A methionine at the amino-terminal end of the YwpF-like protein from Bacillus oleivorans marks one edge of the site studied here. Beside it, β-strands present a patch of leucine and isoleucine side chains bordered by acidic residues and lysines. A 63-residue minibinder was varied against this surface, with each mutant built on the best design so far. All structures and outcomes reflect how a computational model saw the interface, and none was measured in a laboratory.

Target sequence: MMKTFKLISFQIIDGETVHDIPLKDGLIINREDVEKRWLIETFIAQEYVGVFEDAFKNGNELFIQVVITRPENDPAPFRATVVKLKKINESYSVLLEGYINKSRNDYAELLLTHLLDKGITGDQLLEAFKTNMVTKPKLPAANKE

Starting binder: MEEELTEEELRELMKKGFEYFRNYQAGFSSSSSSEQILRRLRRFMRVFFLAYKGIDYDFEDVL

The predicted pose of the binder on its target:
Amino acid sequence: MMKTFKLISFQIIDGETVHDIPLKDGLIINREDVEKRWLIETFIAQEYVGVFEDAFKNGNELFIQVVITRPENDPAPFRATVVKLKKINESYSVLLEGYINKSRNDYAELLLTHLLDKGITGDQLLEAFKTNMVTKPKLPAANKE
Amino acid sequence: MEEELTEEELRELMKKGFEYFRNYQAGFSSSSSSEQILRRLRRFMRVFFLAYKGIDYDFEDVL
């Protein structure tokens, strides 16, 4: 059964760099088909379109993280291609087709790595981990320095 | 090979899309103007038609 969700946030992962794409609106659809295809729409200001235009022109796959439905939900990793761009007044609707990228994106592992990189250890690490597992803040990509 | 929609097929698919849109729109907590909701509906229906039937239908002057 096809399911539609509000797309809360959208980040492009480029090696060690994370590019946050501010959304005016966002929609993500799980087609729940045998190919496990997702359709993602970002509605964005013109200044953020360039990376999508380049990916579309070159046929490049983007690695992304999205938060779906509620801000407190875990980021979900996708690999996606840009399939359509449409200018609507002063904004753009960018349509992507994507698949869940299942390699190594357990939120708990990312959070622990993040806290250790900040130099948090000992009892402070345990308390920060407990708190952040509840609040689930957005994290940079695992390879970020 | 693209399938053309009959008028009845279009009406039924739009009706299904409105059912999904109602739930999607309910997730927006701030008040929106009628114009904002209509623009959101047009974008939603286009994506819905693509996801549900694989048809890229232009709603710009339809809704």

In the starting model, Tyr20 and Tyr24 of the binder's first helix hydrogen-bonded to the target backbone at Met2 and Gly26, respectively. The second helix set Phe44, Val47 and Ala51 against the hydrophobic patch, and Phe48 and Tyr52 against target Met2. Around the rim, binder arginines paired with target Asp25 and Glu41, and binder aspartates with target Lys84 and Lys86.

## Mutant 1: Ala51Ile

Ala51Ile underperformed the starting design in silico by a wide margin. Binder Ala51 had rested against target Ile29, whereas the mutant could not be placed reliably on the target. A β-branched side chain probably needed more room than this close approach of the helix allowed.

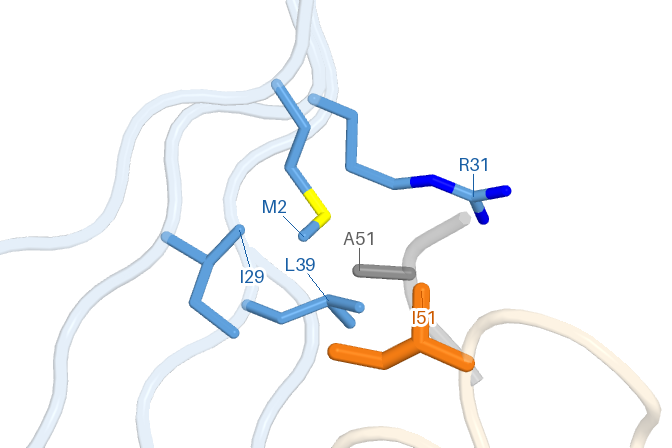
Ala51Ile, with the old side chain in gray, the new one in orange, and target Met2, Ile29, Arg31 and Leu39 in blue. Only one of the repeated predictions is pictured each time, with dashes for its possible hydrogen bonds; the discussion ignores those that don't recur across predictions.

## Mutant 2: Arg46Trp, Val47Thr, Phe48His

Together, Arg46Trp, Val47Thr and Phe48His greatly underperformed the start in silico. Binder Arg46 had lain near the similarly charged target Lys86, Val47 in the middle of the hydrophobic patch, and Phe48 against target Met2. No dependable arrangement of the complex remained. Making nonpolar contacts more polar may have been costly, although the mutations' effects could not be separated.

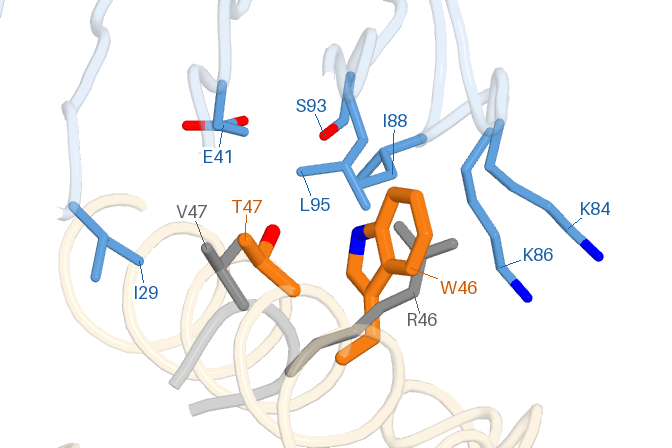
Val47Thr and Arg46Trp among target residues including Ile29, Glu41, Lys86 and Leu95.

## Mutant 3: Arg40Gln

With Arg40Gln, the binder heavily underperformed the start in silico. Arg40, in the second helix, had formed a salt bridge with target Asp25, and its replacement left the binder's position uncertain. Glutamine can donate hydrogen bonds but is shorter and neutral, suggesting that charge or reach mattered here.

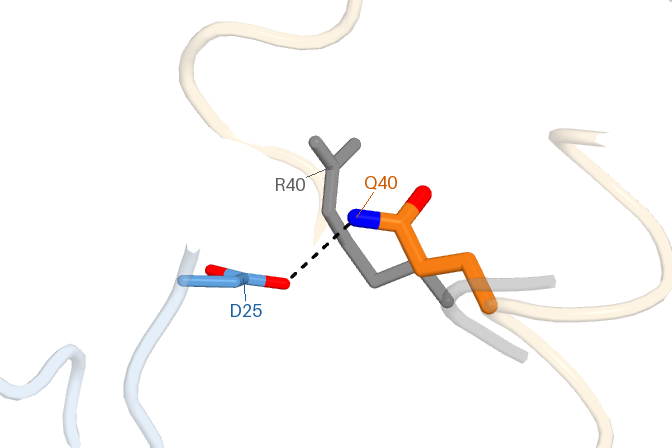
Arg40Gln beside target Asp25.

## Mutant 4: Tyr20His, Phe28Met, Ala51Arg

The combination of Tyr20His, Phe28Met and Ala51Arg severely underperformed the start in silico. Binder Tyr20 had contacted target Met2 and Thr4, the loop residue Phe28 had covered target Lys6 and Asp25, and Ala51 had met target Ile29. The new complex was too uncertain to interpret. Crowding at position 51 would agree with mutant 1, but the other mutations may have contributed.

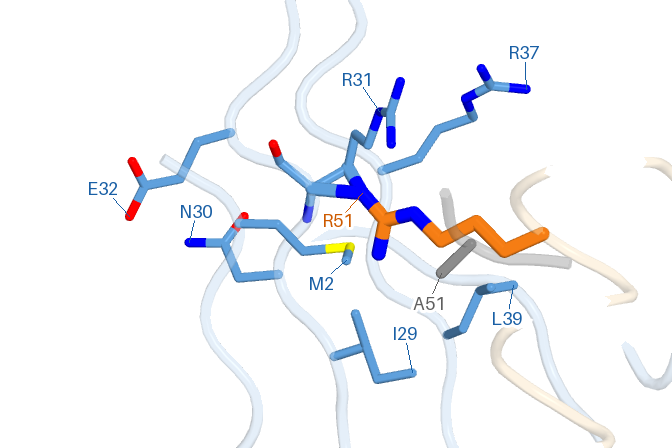
Ala51Arg with target residues including Met2, Ile29, Arg31 and Leu39.

## Mutant 5: Arg46Lys, Phe48Trp, Asp58Glu

A mutant carrying Arg46Lys, Phe48Trp and Asp58Glu underperformed the start in silico by a large margin, and had no well-defined position on the target. Each mutation preserved chemical class while altering size or reach. The larger ring may have fitted poorly beside target Met2, or the longer acid may have disturbed the salt bridge from binder Asp58 to target Lys86.

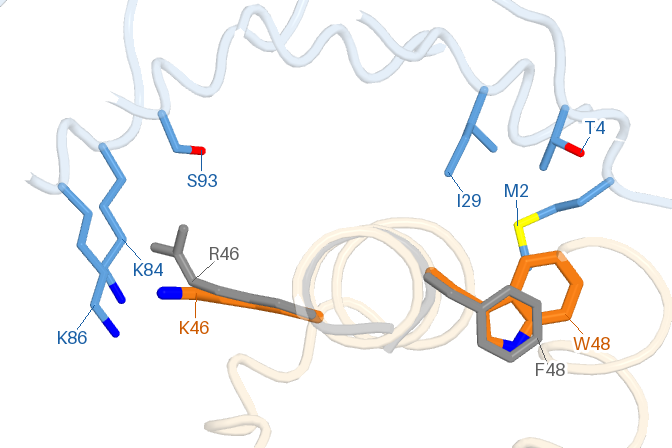
Arg46Lys and Phe48Trp with target residues including Met2, Ile29, Lys86 and Ser93.

## Mutant 6: Phe48Tyr

Phe48Tyr alone greatly underperformed the start in silico. The binder's phenyl ring had lain against target Met2, and adding a hydroxyl left no trustworthy model of the complex. The space probably could not accommodate extra bulk or polarity, an inference consistent with the mutants containing histidine and tryptophan here.

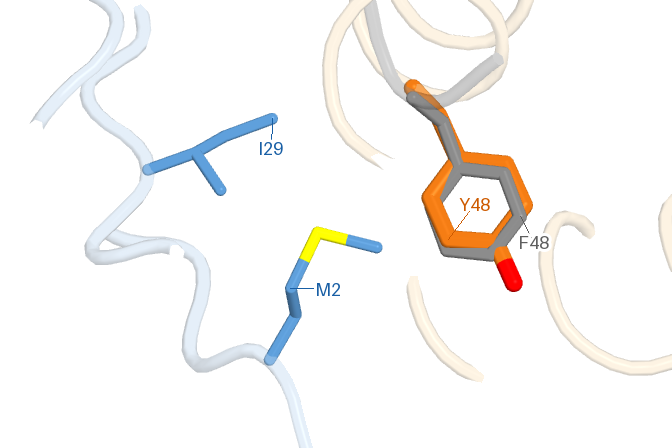
Phe48Tyr next to target Met2 and Ile29.

## Mutant 7: Tyr20Trp, Arg40Ser, Phe44Trp

When Tyr20Trp, Arg40Ser and Phe44Trp were combined, the design sharply underperformed the start in silico and could not be positioned with confidence. Larger rings replaced binder Tyr20, which had met target Met2 and Thr4, and binder Phe44, which had met target Thr4 and Leu27. Serine removed the charge facing target Asp25. Given mutant 3, that loss might have sufficed, so the tryptophans could not be judged individually.

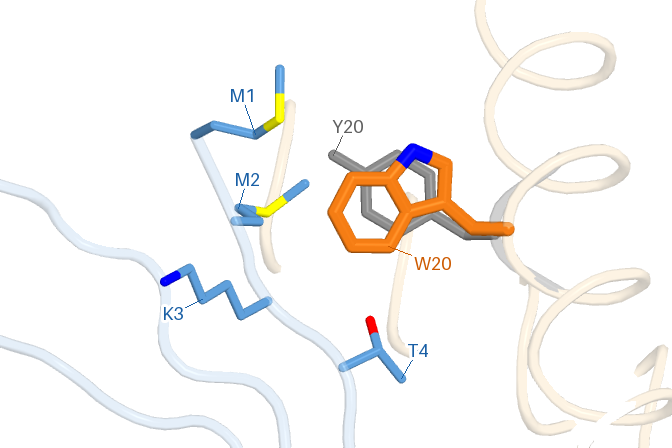
Tyr20Trp alongside target Met1, Met2, Lys3 and Thr4.

## Mutant 8: Tyr52Gln

Tyr52Gln outperformed the start in silico and became the best design so far. Late in the binder's second helix, glutamine leaned on target Met2 as tyrosine had done. An aromatic ring thus appeared dispensable here, but the unchanged contact did not explain the improvement.

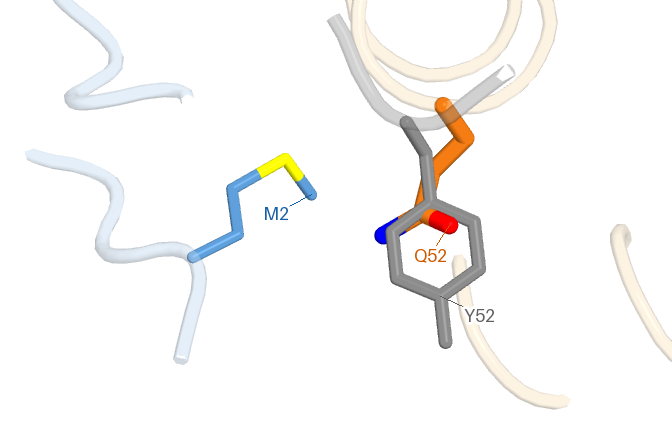
Tyr52Gln beside target Met2.

## Mutant 9: Asp56Tyr

Asp56Tyr substantially underperformed the Gln52 design in silico. In the binder's terminal loop, tyrosine still touched target Lys84 but lost the aspartate's salt bridge, and binder Leu50 shifted from that lysine to target Leu39. New contacts, including a salt bridge from binder Glu60 to target Lys86, did not prevent a large decline. Charge pairing with Lys84 seemed more valuable than contact alone.

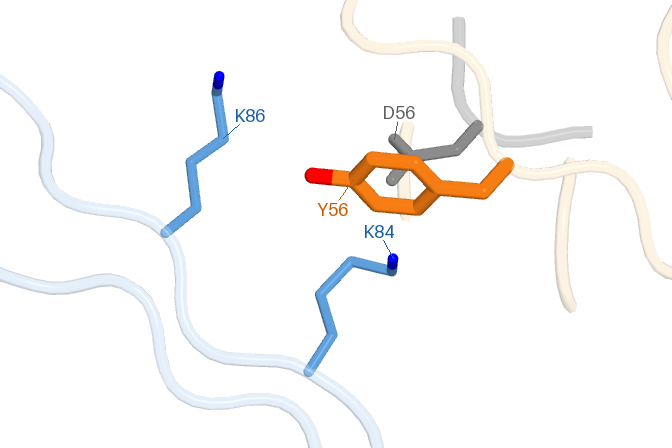
Asp56Tyr with target Lys84 and Lys86.

## Mutant 10: Arg46Trp

On its own, Arg46Trp underperformed the Gln52 design in silico. Binder Arg46 had hydrogen-bonded to target Ser93 while lying against the positive Lys86. Tryptophan removed that potential repulsion and contacted target Lys84 and Lys86, but gave up the hydrogen bond. Binder Arg43, Val47 and Gln52 also lost packing against target Glu41, Leu39 and Met2, respectively, perhaps outweighing new contacts from binder Ile55.

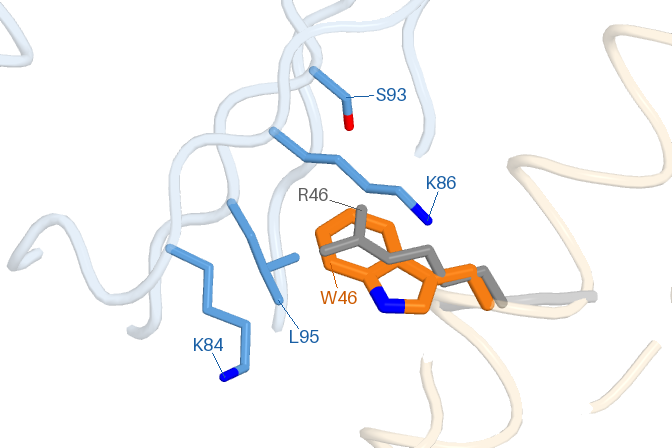
Arg46Trp among target Lys84, Lys86, Ser93 and Leu95.

## Mutant 11: Leu50Ile

The Leu50Ile mutant outperformed the Gln52 design in silico, and both mutations were carried forward. Leucine, in the binder's second helix, had contacted target Lys84, while isoleucine also reached target Leu39 and Leu95. Branching nearer the backbone apparently suited this edge of the hydrophobic patch, even though binder Val47 lost contact with target Ile29 and binder Asp58 lost its salt bridge to target Lys86.

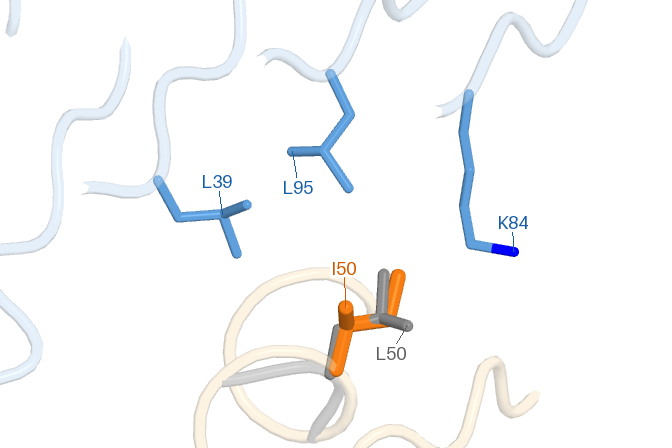
Leu50Ile with target Leu39, Lys84 and Leu95.

## Mutant 12: Glu4Thr, Phe28Tyr, Ile50Phe

Glu4Thr, Phe28Tyr and Ile50Phe jointly underperformed the best design so far in silico. Binder position 4 made no persistent target contact in either form. Tyr28 added hydrogen bonds to target Asp25 and the Gly26 backbone, whereas Phe50 kept target Leu39 and Leu95 but lost Lys84. The salt bridge from binder Asp58 returned. A poorly fitting ring at position 50 was a plausible cause, though it was not isolated.

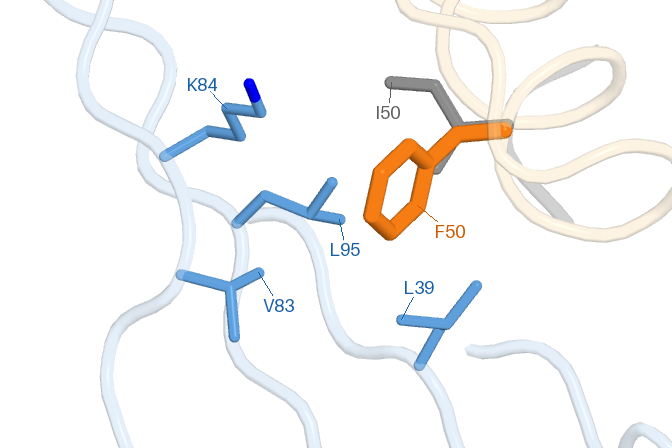
Ile50Phe with target Leu39, Val83, Lys84 and Leu95.

## Mutant 13: Arg39Gln, Val47Ala, Tyr57Val

Introducing Arg39Gln, Val47Ala and Tyr57Val gave a mutant that outperformed the best design so far in silico, and all three were retained. Binder Arg39 had only grazed target Asn89, whereas glutamine settled against target Ile88. Ala47 kept just faint contact with the hydrophobic patch, and neither residue at loop position 57 engaged the target consistently.

Elsewhere, binder Arg43 gained packing against target Asp25 and binder Asp58 regained its bridge to target Lys86, while binder Ile50 lost target Lys84 and Leu95. A smaller residue at 47 may have let the helix sit differently, but no single mutation could be credited.

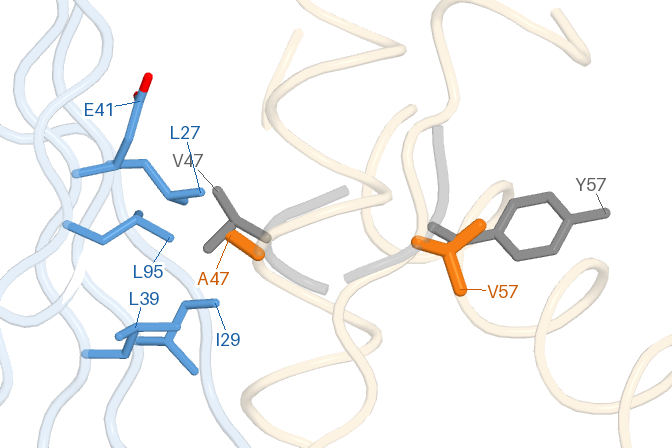
Val47Ala and Tyr57Val, shown with target Leu27, Ile29, Leu39, Glu41 and Leu95.

## Mutant 14: Ile50Arg

Relative to mutant 13, Ile50Arg greatly underperformed in silico. Arginine kept contact with target Leu39, reached Val83 and formed a salt bridge with Glu97, but the backbone hydrogen bond from binder position 50 to target Arg31 disappeared. Further contacts appeared elsewhere, so the contacts alone explained the result poorly. Bringing a charge against the hydrophobic patch may have carried a desolvation cost.

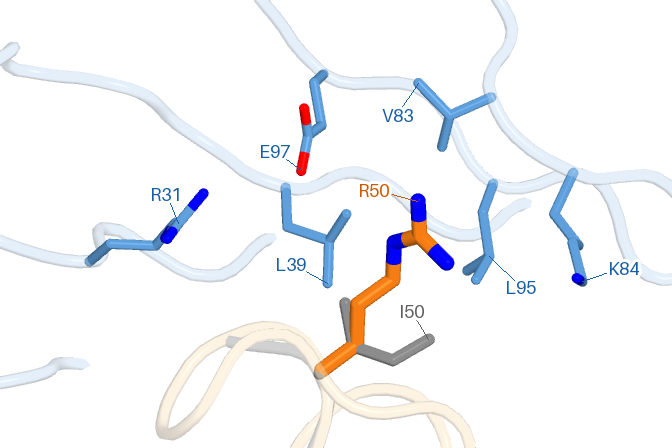
Ile50Arg among target residues including Arg31, Leu39, Val83 and Glu97.

## Mutant 15: Ala47Leu

Ala47Leu underperformed mutant 13 in silico. Where alanine had scarcely reached the surface, leucine pressed against target Leu27, Glu41 and Leu95. However, binder Gln39 and Arg40 lost their packing against target Ile88 and Asp25, respectively. The larger side chain may have propped the helix away from the target, gaining local contact at the expense of earlier turns.

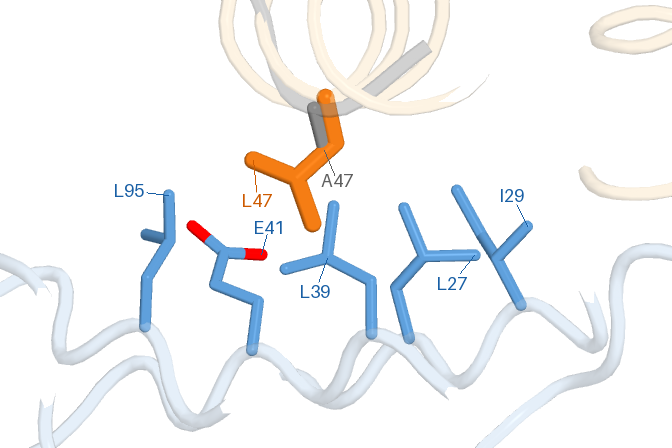
Ala47Leu facing target Leu27, Ile29, Leu39, Glu41 and Leu95.

## Mutant 16: Gly27Glu

Gly27Glu roughly matched mutant 13 in silico and was not kept. At the end of the binder's first helix, glutamate preserved the backbone hydrogen bond to target Lys6 and added packing against it. No salt bridge formed despite the opposite charges, and the side chain appeared to contribute little.

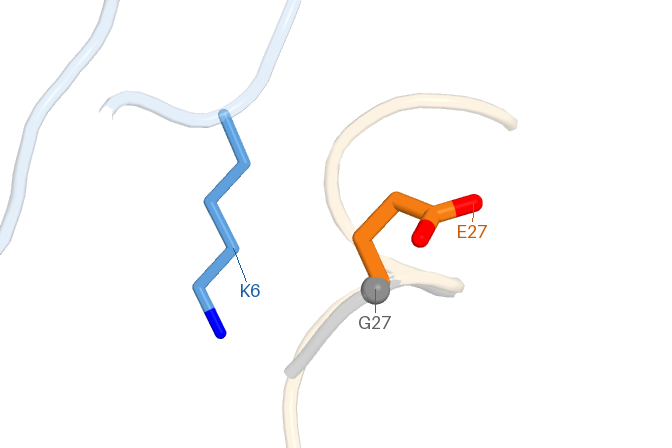
Gly27Glu beside target Lys6.

## Mutant 17: Gly27Glu, Phe28Tyr, Glu60Asp

With Gly27Glu, Phe28Tyr and Glu60Asp, the binder was about level with mutant 13 in silico, and the mutations were set aside. Binder Glu27 again lay against target Lys6, and Tyr28 added a hydrogen bond to the target's Gly26 backbone. Binder Asp60 formed a salt bridge with target Lys86, which glutamate had only brushed. These polar contacts may have merely replaced comparable interactions with water.

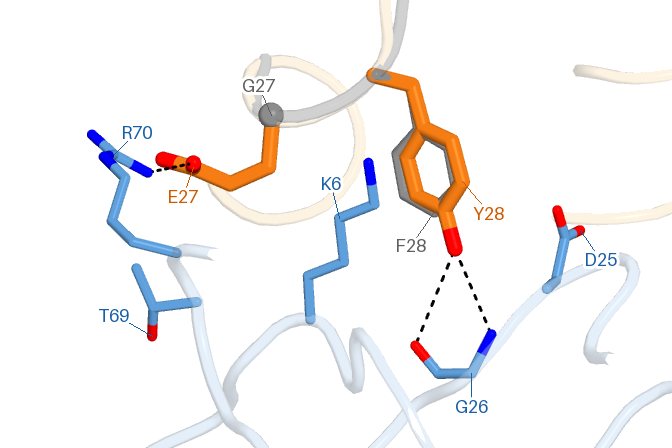
Phe28Tyr and Gly27Glu with target residues including Lys6, Asp25 and Gly26.

## The resulting design and the preferences of the site

Mutant 13 was the best design overall and far outperformed the start in silico. It carried Arg39Gln, Val47Ala, Leu50Ile, Tyr52Gln and Tyr57Val, and its interface was predicted with confidence.

Final binder: MEEELTEEELRELMKKGFEYFRNYQAGFSSSSSSEQILQRLRRFMRAFFIAQKGIDVDFEDVL

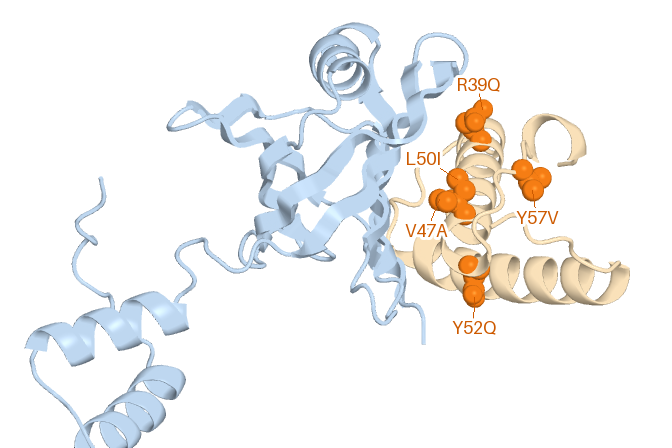
The final complex, with the target in pale blue, the binder in pale orange and side chains differing from the start as orange spheres.

The predictions favored a binder with aromatic residues over the target's amino-terminal segment and Leu27. Binder Tyr20 and Tyr24 supplied hydrogen bonds to the target backbone, while Phe28, Phe44 and Phe48 supplied packing. Of these, only Phe48 was varied alone, and it needed to remain an unsubstituted ring beside target Met2. Glutamine was preferred to tyrosine at nearby position 52.

Over the hydrophobic patch, the favored residues were alanine at binder position 51, alanine rather than leucine at 47, and isoleucine at 50. At the rim, the models favored complementary charges, most clearly binder Arg40 opposite target Asp25 and binder Asp56 opposite target Lys84. Salt bridges from binder Arg43 to target Asp25 and Glu41, and from binder Asp58 to target Lys86, accompanied them, and arginine was preferred to tryptophan at 46.

The predictions argued against enlarging binder positions 47, 48 or 51, placing arginine at 50, or removing the charge at 40 or 56. Additional polar contacts around the periphery brought no clear computed benefit.